The target is a bacterial prophage protein, with the sequence: MSDMQLIDAQCRVEQAQALLSIWLEGTKASERDMQLICALISLLQDVPETIKTADEELADYVLRAHREKRQ

The starting antibody Fv, numbered sequentially along each chain, is: VH: EVQLVESGGGLVQPGGSLRLSCAASGFTFSDYAMVWVRQAPGKGLEWVAFIMRSGRVKYYADTMKGRFTISRDNSKNTLYLQMNSLRAEDTAVYYCTRTHIWRSSLDVWGQGTLVTVSS VL: DIQMTQSPSSLSASVGDRVTITCSASSSINLRYWYQQKPGKSPKPWIYRTSQLASGVPSRFSGSGSGTDFTLTISSLQPEDFATYYCQHTDFPKWTFGQGTKVEIK

In silico complex, binder last:
């Protein structure tokens, strides 16, 4: 609830995704480690796009609430 | 103008081999993961194989494992599917598709190439 | 592995009808994609992340659902909506499709 904006949260997830990609493609990890990386990829799929959509919906809500107050 | 164009389909006897190619244009091919999806005549869509951007990491549907090999040549913007030990049930239109590993969609599809496995 | 079952497998409806296609998963999943495929053509992305229409998709289409049950709805069926619709889920690195729902115009 601090000062982090939704775009900042989106960027942090994208950075984690970049690290997971490097780990998956460049590592000589065990088969078990590869399975764990795949699970993390599944957990984070579409999360940046979901944050982006939520940010857009929040902006629309704020604009409607502001207009209703001025009526 | 993002395009994927498959080629290499045709008629082949059971037990034979065939190599499909998919030419990519209009985007930075090496930034995307790629997927093969097939569709038997009158049937639904079936995932075949997935390949990461560099080509080093590959995954296959269980029914294709050991017989099919996905590969890519990023310098030629081309995706490949090597199909060996072909069976009648491999008869299908094969689609080249594009995805980003962080998204759950196949956003670009080629027109497909028909593979027919028949005596 | 998660299996997805579409219902109905096919339907026939009149222009102007409200049409609903259901995609049910064997266990709870987060997000669904829908694809439209017309005869002789490749599939096109249609609905993105359960409810977001792909670019160029008419507003008469909508998507909803959560958990195991997801729907694609056409509020007023048009002749150009004759197609087969597929739902899709990804459990990285596996890609799973429903068996398809064929929509025919009476």
């Amino acid at each position: 609830m601090s000062d982090m904006q939704l775009i900042d949260a989106q960027c942090r997830v994208e950075q984690a995704q970049a690290l997971l990609s490097i780990w998956l493609e460049g590592t000589k990890a065990s088969e078990r480690d590869m399975q764990l990386i795949c699970a993390l990829i599944s957990l984070l799929q579409d999360v940046p796009e979901t944050i982006k959509t939520a940010d857009e919906e929040l902006a629309d809500y704020v604009l409607r609430a502001h207009r209703e107050k001025r009526q | 103008e993002v395009q994927l164009v498959e080629s290499g389909g045709g008629l082949v006897q059971p037990g034979g081999s065939l190599r499909l190619s998919c030419a990519a244009s209009g985007f930075t091919f090496s930034d995307y993961a790629m997927v093969w999806v097939r569709q038997a005549p009158g049937k639904g869509l079936e995932w075949v194989a997935f390949i990461m951007r560099s080509g080093r990491v590959k995954y296959y549907a269980d029914t294709m494992k050991g017989r099919f090999t996905i590969s890519r040549d990023n310098s030629k913007n081309t995706l490949y599917l090597q199909m060996n030990s072909l069976r009648a049930e491999d008869t299908a239109v094969y689609y080249c598709t594009r995805t980003h590993i962080w998204r759950s969609s196949l956003d670009v599809w080629g027109q497909g190439t028909l593979v027919t496995v028949s005596s | 592995d998660i299996q997805m079952t579409q219902s109905p497998s096919s339907l026939s409806a009149s222009v102007g009808d409200r049409v609903t296609i259901t995609c049910s998963a064997s266990s709870s999943i987060n997000l669904r994609y829908w694809y439209q495929q017309k005869p002789g053509k490749s599939p096109k992305p249609w609905i993105y992340r359960t409810s977001q229409l792909a670019s160029g998709v008419p507003s008469r289409f909508s998507g909803s659902g959560s958990g195991t049950d997801f729907t694609l709805t056409i509020s007023s069926l048009q002749p150009e909506d004759f197609a087969t619709y597929y739902c899709q889920h990804t459990d990285f690195p596996k890609w799973t499709f429903g068996q398809g729902t064929k929509v025919e115009i009476k």

All structures and binding outcomes here are computed predictions, with no affinity measurements behind them.

The first round puts leucine in place of heavy-chain Ile101, asparagine in place of light-chain Asp91 and isoleucine in place of light-chain Pro93. With these edits, the predicted association deteriorates sharply. The original residues touch target Ile41 and Gln45, Ser42, and Cys38, respectively. The variant has no reliably modelled placement, so the damage cannot be traced, and the starting sequence remains the working design.

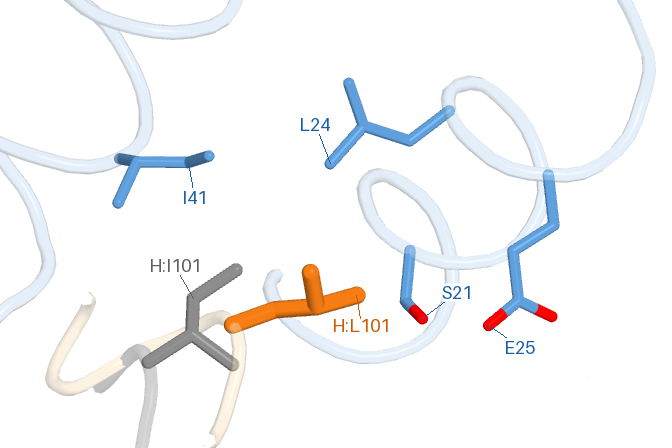
Leucine in place of heavy-chain Ile101 near target Leu24 and Ile41, with the old side chain gray, the new one orange and the target's residues blue. Here and below, any dashes link polar atoms that lie close in one sampled model; the text counts only contacts that most of the models share.

If proline replaces heavy-chain Arg56, tyrosine replaces light-chain Phe92 and glutamate replaces light-chain Pro93, the computed verdict is severe impairment. Arg56 ordinarily hydrogen-bonds to the backbone of target Glu25, while Phe92 covers target Leu24, Cys38 and Ile41. Added polarity may suit that hydrophobic patch poorly, but the new pose is too uncertain to tell. The edits are dropped.

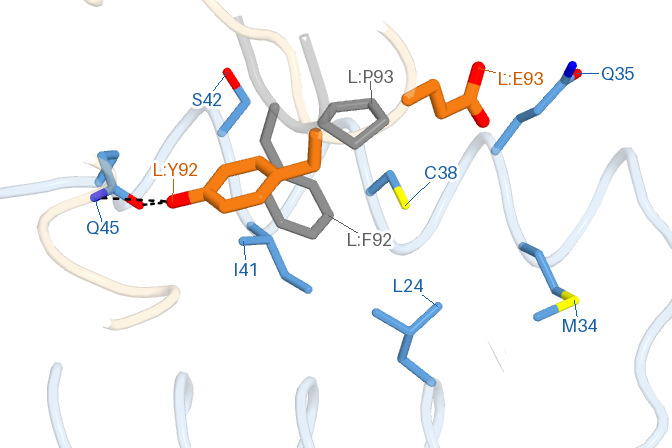
Tyrosine in place of light-chain Phe92 and glutamate in place of light-chain Pro93, near target Leu24, Cys38 and Ile41.

Phenylalanine in place of heavy-chain Trp102 is predicted to come out ahead of the working design. Tryptophan lies against target Gln17, Leu20 and Ile41 and hydrogen-bonds to Ser21. Phenylalanine rests against Gln17, Ala18 and Ser21, keeping the backbone bond with target Asp46, while heavy-chain Arg53 picks up a bond to Ser21. The smaller ring may fit more comfortably, and it is carried forward.

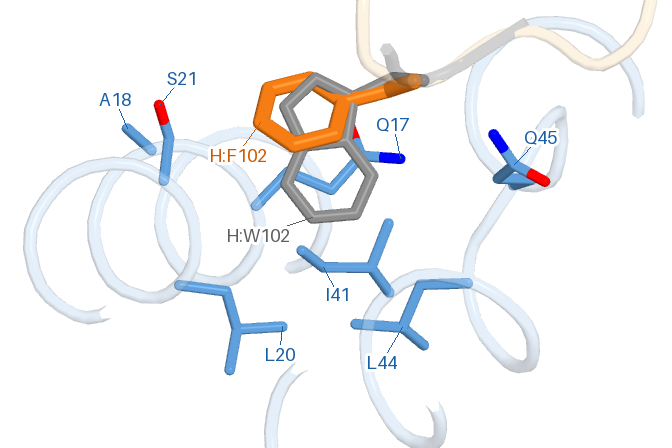
Phenylalanine in place of heavy-chain Trp102, near target Gln17, Ala18, Ser21 and Ile41.

Introducing leucine in place of heavy-chain Arg53, glutamate in place of heavy-chain Leu106 and asparagine in place of light-chain Asp91 increases the predicted affinity. Position 53 trades its bond to target Ser21 for a backbone bond to Glu25, position 91 loses its bond to target Ser42, and position 106 makes no lasting contact. The salt bridge from heavy-chain Arg103 to target Glu49 also disappears. These contacts do not explain the gain, but all three edits join the working design.

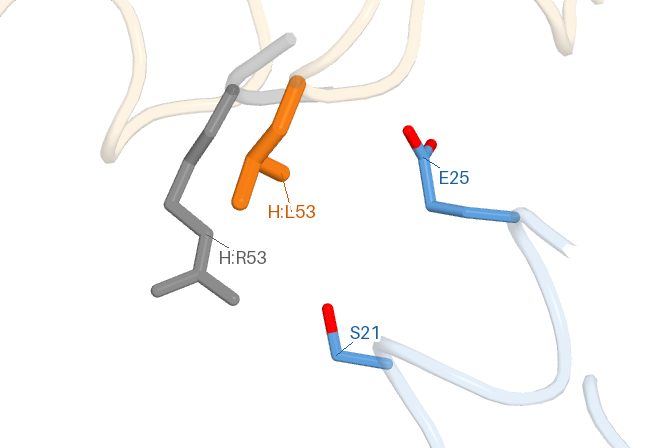
Leucine in place of heavy-chain Arg53, near target Ser21 and Glu25.

The next round concerns serine in place of both heavy-chain Leu53 and Arg103, with leucine in place of light-chain Phe92: modelled binding worsens greatly. The serines hydrogen-bond to target Glu25 and Glu49, but Leu92 fails to reach target Leu24 as the ring does. Heavy-chain Glu106 also ends up near Glu49, with no arginine to offset the like charges. Either effect could contribute, and the edits are discarded.

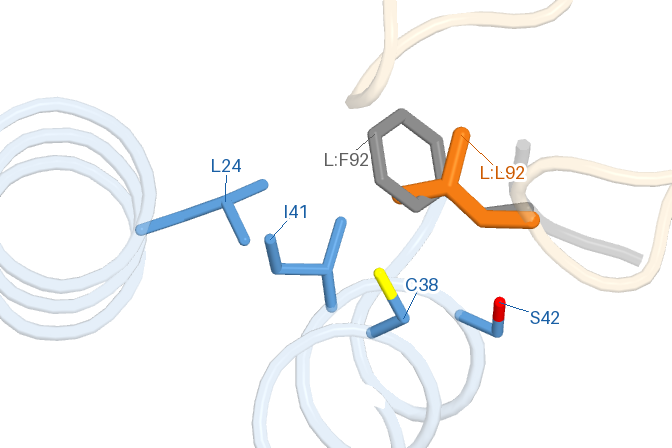
Leucine in place of light-chain Phe92, near target Leu24, Cys38, Ile41 and Ser42.

With proline, histidine and glycine in place of heavy-chain Ser54, Tyr59 and Ser104, and isoleucine in place of light-chain Pro93, the predicted association deteriorates markedly. His59 remains peripheral and Ile93 gains contact with target Cys38. However, Pro54 cannot donate the serine's hydrogen bonds to target Glu25, and Gly104 keeps only a backbone bond to target Asp46. Removing hydroxyls from these carboxylates is a plausible cost, and nothing is kept.

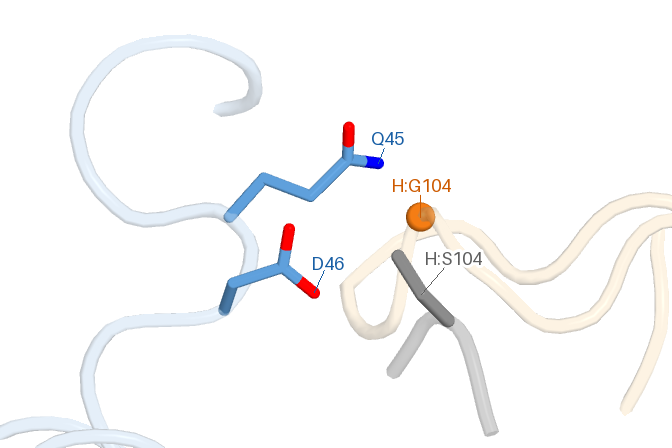
Glycine in place of heavy-chain Ser104, near target Gln45 and Asp46.

If lysine, asparagine and serine replace heavy-chain Arg56, Ile101 and Phe102, and methionine replaces light-chain Phe92, the computed verdict is impairment. Asn101 adds a bond to target Ser21, but Lys56 loses the bond to target Glu25. Ser102 gives up the ring's contacts, now modelled with target Ile41 and Gln45, and Met92 misses target Leu24. Losing both rings probably leaves the surface less well covered, and the working design stands.

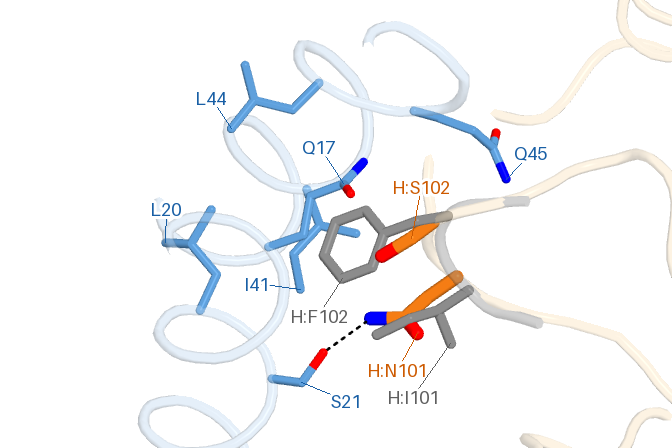
Serine in place of heavy-chain Phe102 and asparagine in place of heavy-chain Ile101, near target Gln17, Ser21 and Ile41.

A variant with tryptophan, valine and arginine in place of heavy-chain Arg56, Ile101 and Ser104, and glycine in place of light-chain Arg49, is expected to fall far behind the working design. Trp56 only grazes target Glu25, Val101 leaves target Ser21, and Arg104 meets target Asp46 without the serine's hydrogen bonds. Gly49 abandons target Asp46 and Glu49 altogether. The hold on this acidic region appears to suffer, and the variant is set aside.

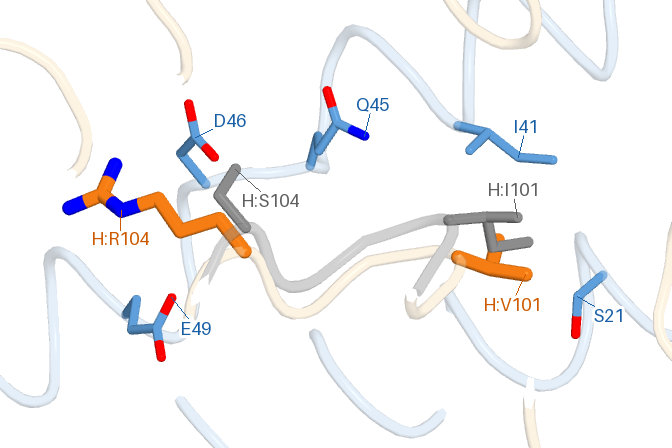
Valine in place of heavy-chain Ile101 and arginine in place of heavy-chain Ser104, near target Gln45, Asp46 and Glu49.

Introducing serine in place of heavy-chain Arg56, tryptophan in place of heavy-chain Phe102 and tyrosine in place of light-chain Arg49 lowers the predicted affinity. Tryptophan adds contacts with target Leu20, Ser21 and Leu44, and Tyr49 bonds to target Asp46, but the arginines' bonds to the backbones of target Glu25 and Glu49 vanish. Wider coverage at position 102 apparently does not compensate, so the edits are dropped.

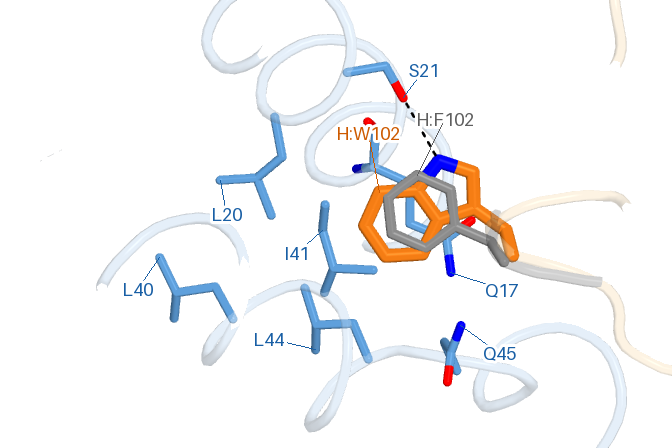
Tryptophan in place of heavy-chain Phe102, near target Gln17, Leu20, Ser21 and Leu44.

Next come histidine and glutamate in place of heavy-chain Phe102 and Asp107, with valine and lysine in place of light-chain Ile29 and Gln52: modelled binding improves. Histidine still lies against target Gln17 and Ile41, and adds hydrogen bonds to Ser21 and the Gln17 backbone, although heavy-chain Ile101 loses its contacts. Lys52 brushes target Thr53 and Glu57, while Glu107 and Val29 have no steady partner. A compact polar ring plausibly suits this partly polar site, but its effect is not isolated. All four edits are carried forward.

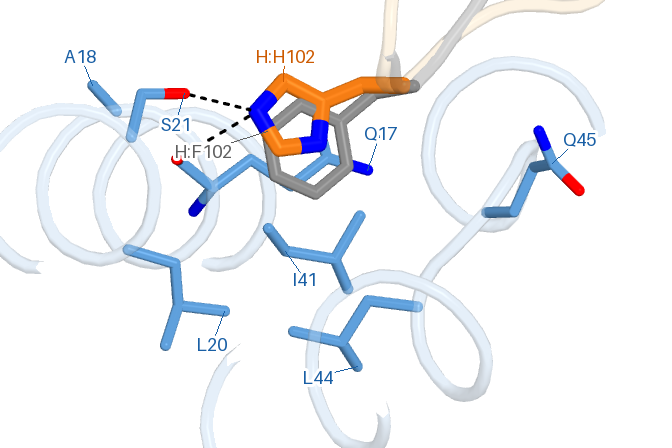
Histidine in place of heavy-chain Phe102, near target Gln17, Ser21 and Ile41.

With phenylalanine in place of heavy-chain Ser54, glutamine in place of both heavy-chain Arg103 and Ser104, and asparagine in place of light-chain Thr90, the predicted association deteriorates steeply. Positions 54 and 104 keep backbone bonds to target Glu25 and Asp46 but lose their side-chain bonds. Gln103 leaves target Glu49, and position 90 still only skims target Gln45. New backbone bonds to Glu25 seem insufficient recompense, and the edits are discarded.

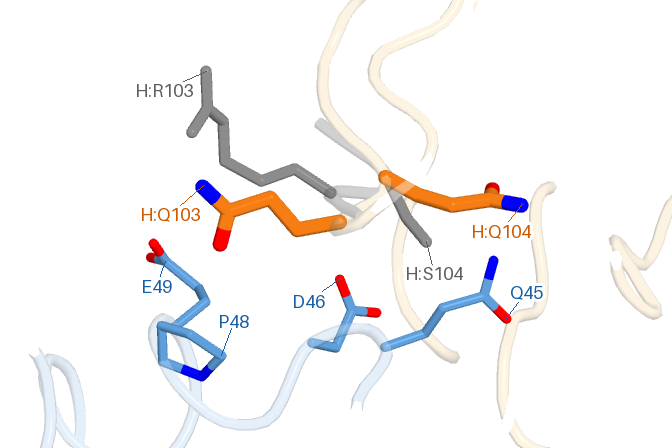
Glutamine in place of heavy-chain Ser104 and Arg103, near target Asp46 and Glu49.

If aspartate, tryptophan and leucine replace heavy-chain Leu53, His102 and Glu106, and arginine replaces light-chain Lys52, the computed verdict is impairment. Arg52 gains a salt bridge to target Glu57, and Leu106 makes no steady contact. Tryptophan covers more surface but loses the bond to target Gln17. Asp53 sets a negative charge beside target Glu25, to which heavy-chain Ser54 loses its backbone bond. Repulsion may contribute, and the working design is unchanged.

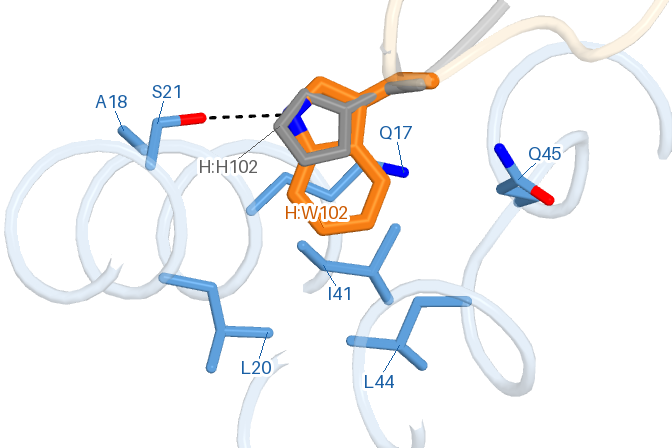
Tryptophan in place of heavy-chain His102, near target Gln17, Leu20, Ser21 and Leu44.

Histidine in place of light-chain Arg32 is predicted to come out about level with the working design. Arginine scarcely reaches target Gln45, whereas histidine rests against it and forms a hydrogen bond. The added contact brings no clear benefit, and the edit is not adopted.

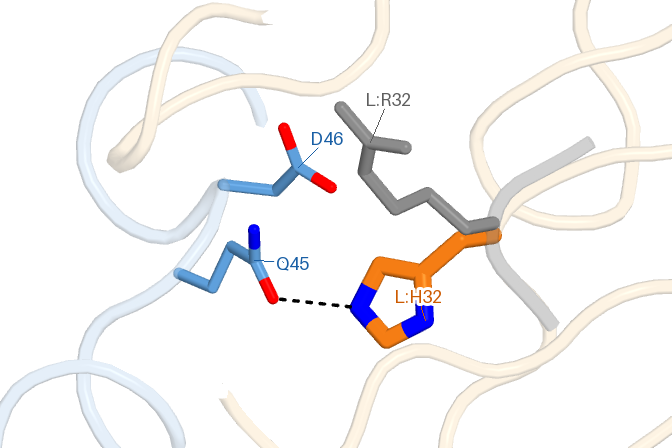
Histidine in place of light-chain Arg32, near target Gln45 and Asp46.

Introducing histidine and arginine in place of heavy-chain Arg56 and Ser104, with aspartate in place of light-chain Phe92, greatly lowers the predicted affinity. The pose shifts, His56 leaves target Glu25, and Arg104 lacks the serine's side-chain bond to target Asp46. Asp92 loses target Leu24, Ile41 and Ser42, as might be expected of a short, charged residue facing a largely hydrophobic patch. None of these edits is kept.

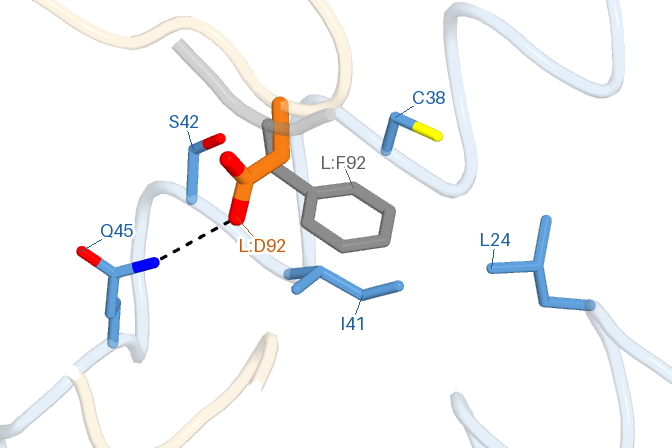
Aspartate in place of light-chain Phe92, near target Leu24, Cys38, Ile41 and Ser42.

Another round concerns glutamate in place of heavy-chain Tyr59: modelled binding holds roughly steady. The tyrosine only grazes target Leu24, Met34 and Cys38, and glutamate makes no lasting contact. The position seems to contribute little, and tyrosine stays.

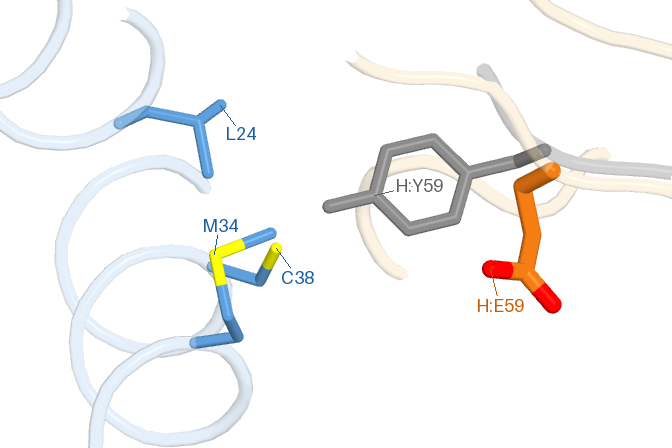
Glutamate in place of heavy-chain Tyr59, near target Leu24, Met34 and Cys38.

With threonine in place of both heavy-chain Met52 and Ser54, and valine in place of heavy-chain Gly55, the predicted association is about the same. Both threonines hydrogen-bond to target Glu25, perhaps offsetting the loss of methionine's contact with target Leu24 and of the backbone bond from position 54. Val55 stays clear of the target. The working design is retained.

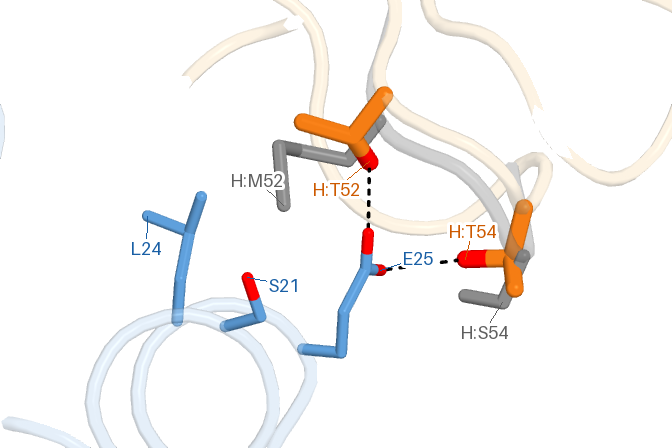
Threonine in place of heavy-chain Met52 and Ser54, near target Leu24 and Glu25.

The best design overall is therefore that of the tenth round, predicted to bind far better than the start and with a confidently modelled interface. It carries heavy-chain Leu53, His102, Glu106 and Glu107, and light-chain Val29, Lys52 and Asn91.

Its sequence is: VH: EVQLVESGGGLVQPGGSLRLSCAASGFTFSDYAMVWVRQAPGKGLEWVAFIMLSGRVKYYADTMKGRFTISRDNSKNTLYLQMNSLRAEDTAVYYCTRTHIHRSSEEVWGQGTLVTVSS VL: DIQMTQSPSSLSASVGDRVTITCSASSSVNLRYWYQQKPGKSPKPWIYRTSKLASGVPSRFSGSGSGTDFTLTISSLQPEDFATYYCQHTNFPKWTFGQGTKVEIK

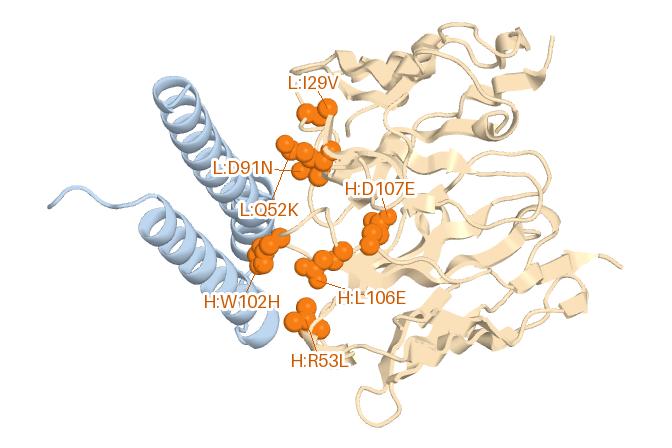
The whole final complex, with the target pale blue, the binder pale orange and the side chains that differ from the start as orange spheres.

For this target, the predictions favor a medium-sized ring at heavy-chain position 102, with histidine able to bond to target Gln17 and Ser21, and phenylalanine at light-chain position 92 over target Leu24, Cys38 and Ile41. They favor small hydroxyl-bearing residues at heavy-chain positions 54 and 104, facing target Glu25 and Asp46. Arginine is preferred at heavy-chain position 56, by the Glu25 backbone, and at heavy-chain position 103 and light-chain position 49, by target Glu49. Heavy-chain position 59 and light-chain position 32 appear more tolerant.

The predictions argue against tryptophan at heavy-chain position 102, losing the light-chain Phe92 ring, removing those hydroxyls or arginines, and placing acids against the target's carboxylates. Most of these preferences are inferred from grouped edits, and extra contacts alone do not guarantee better predicted binding.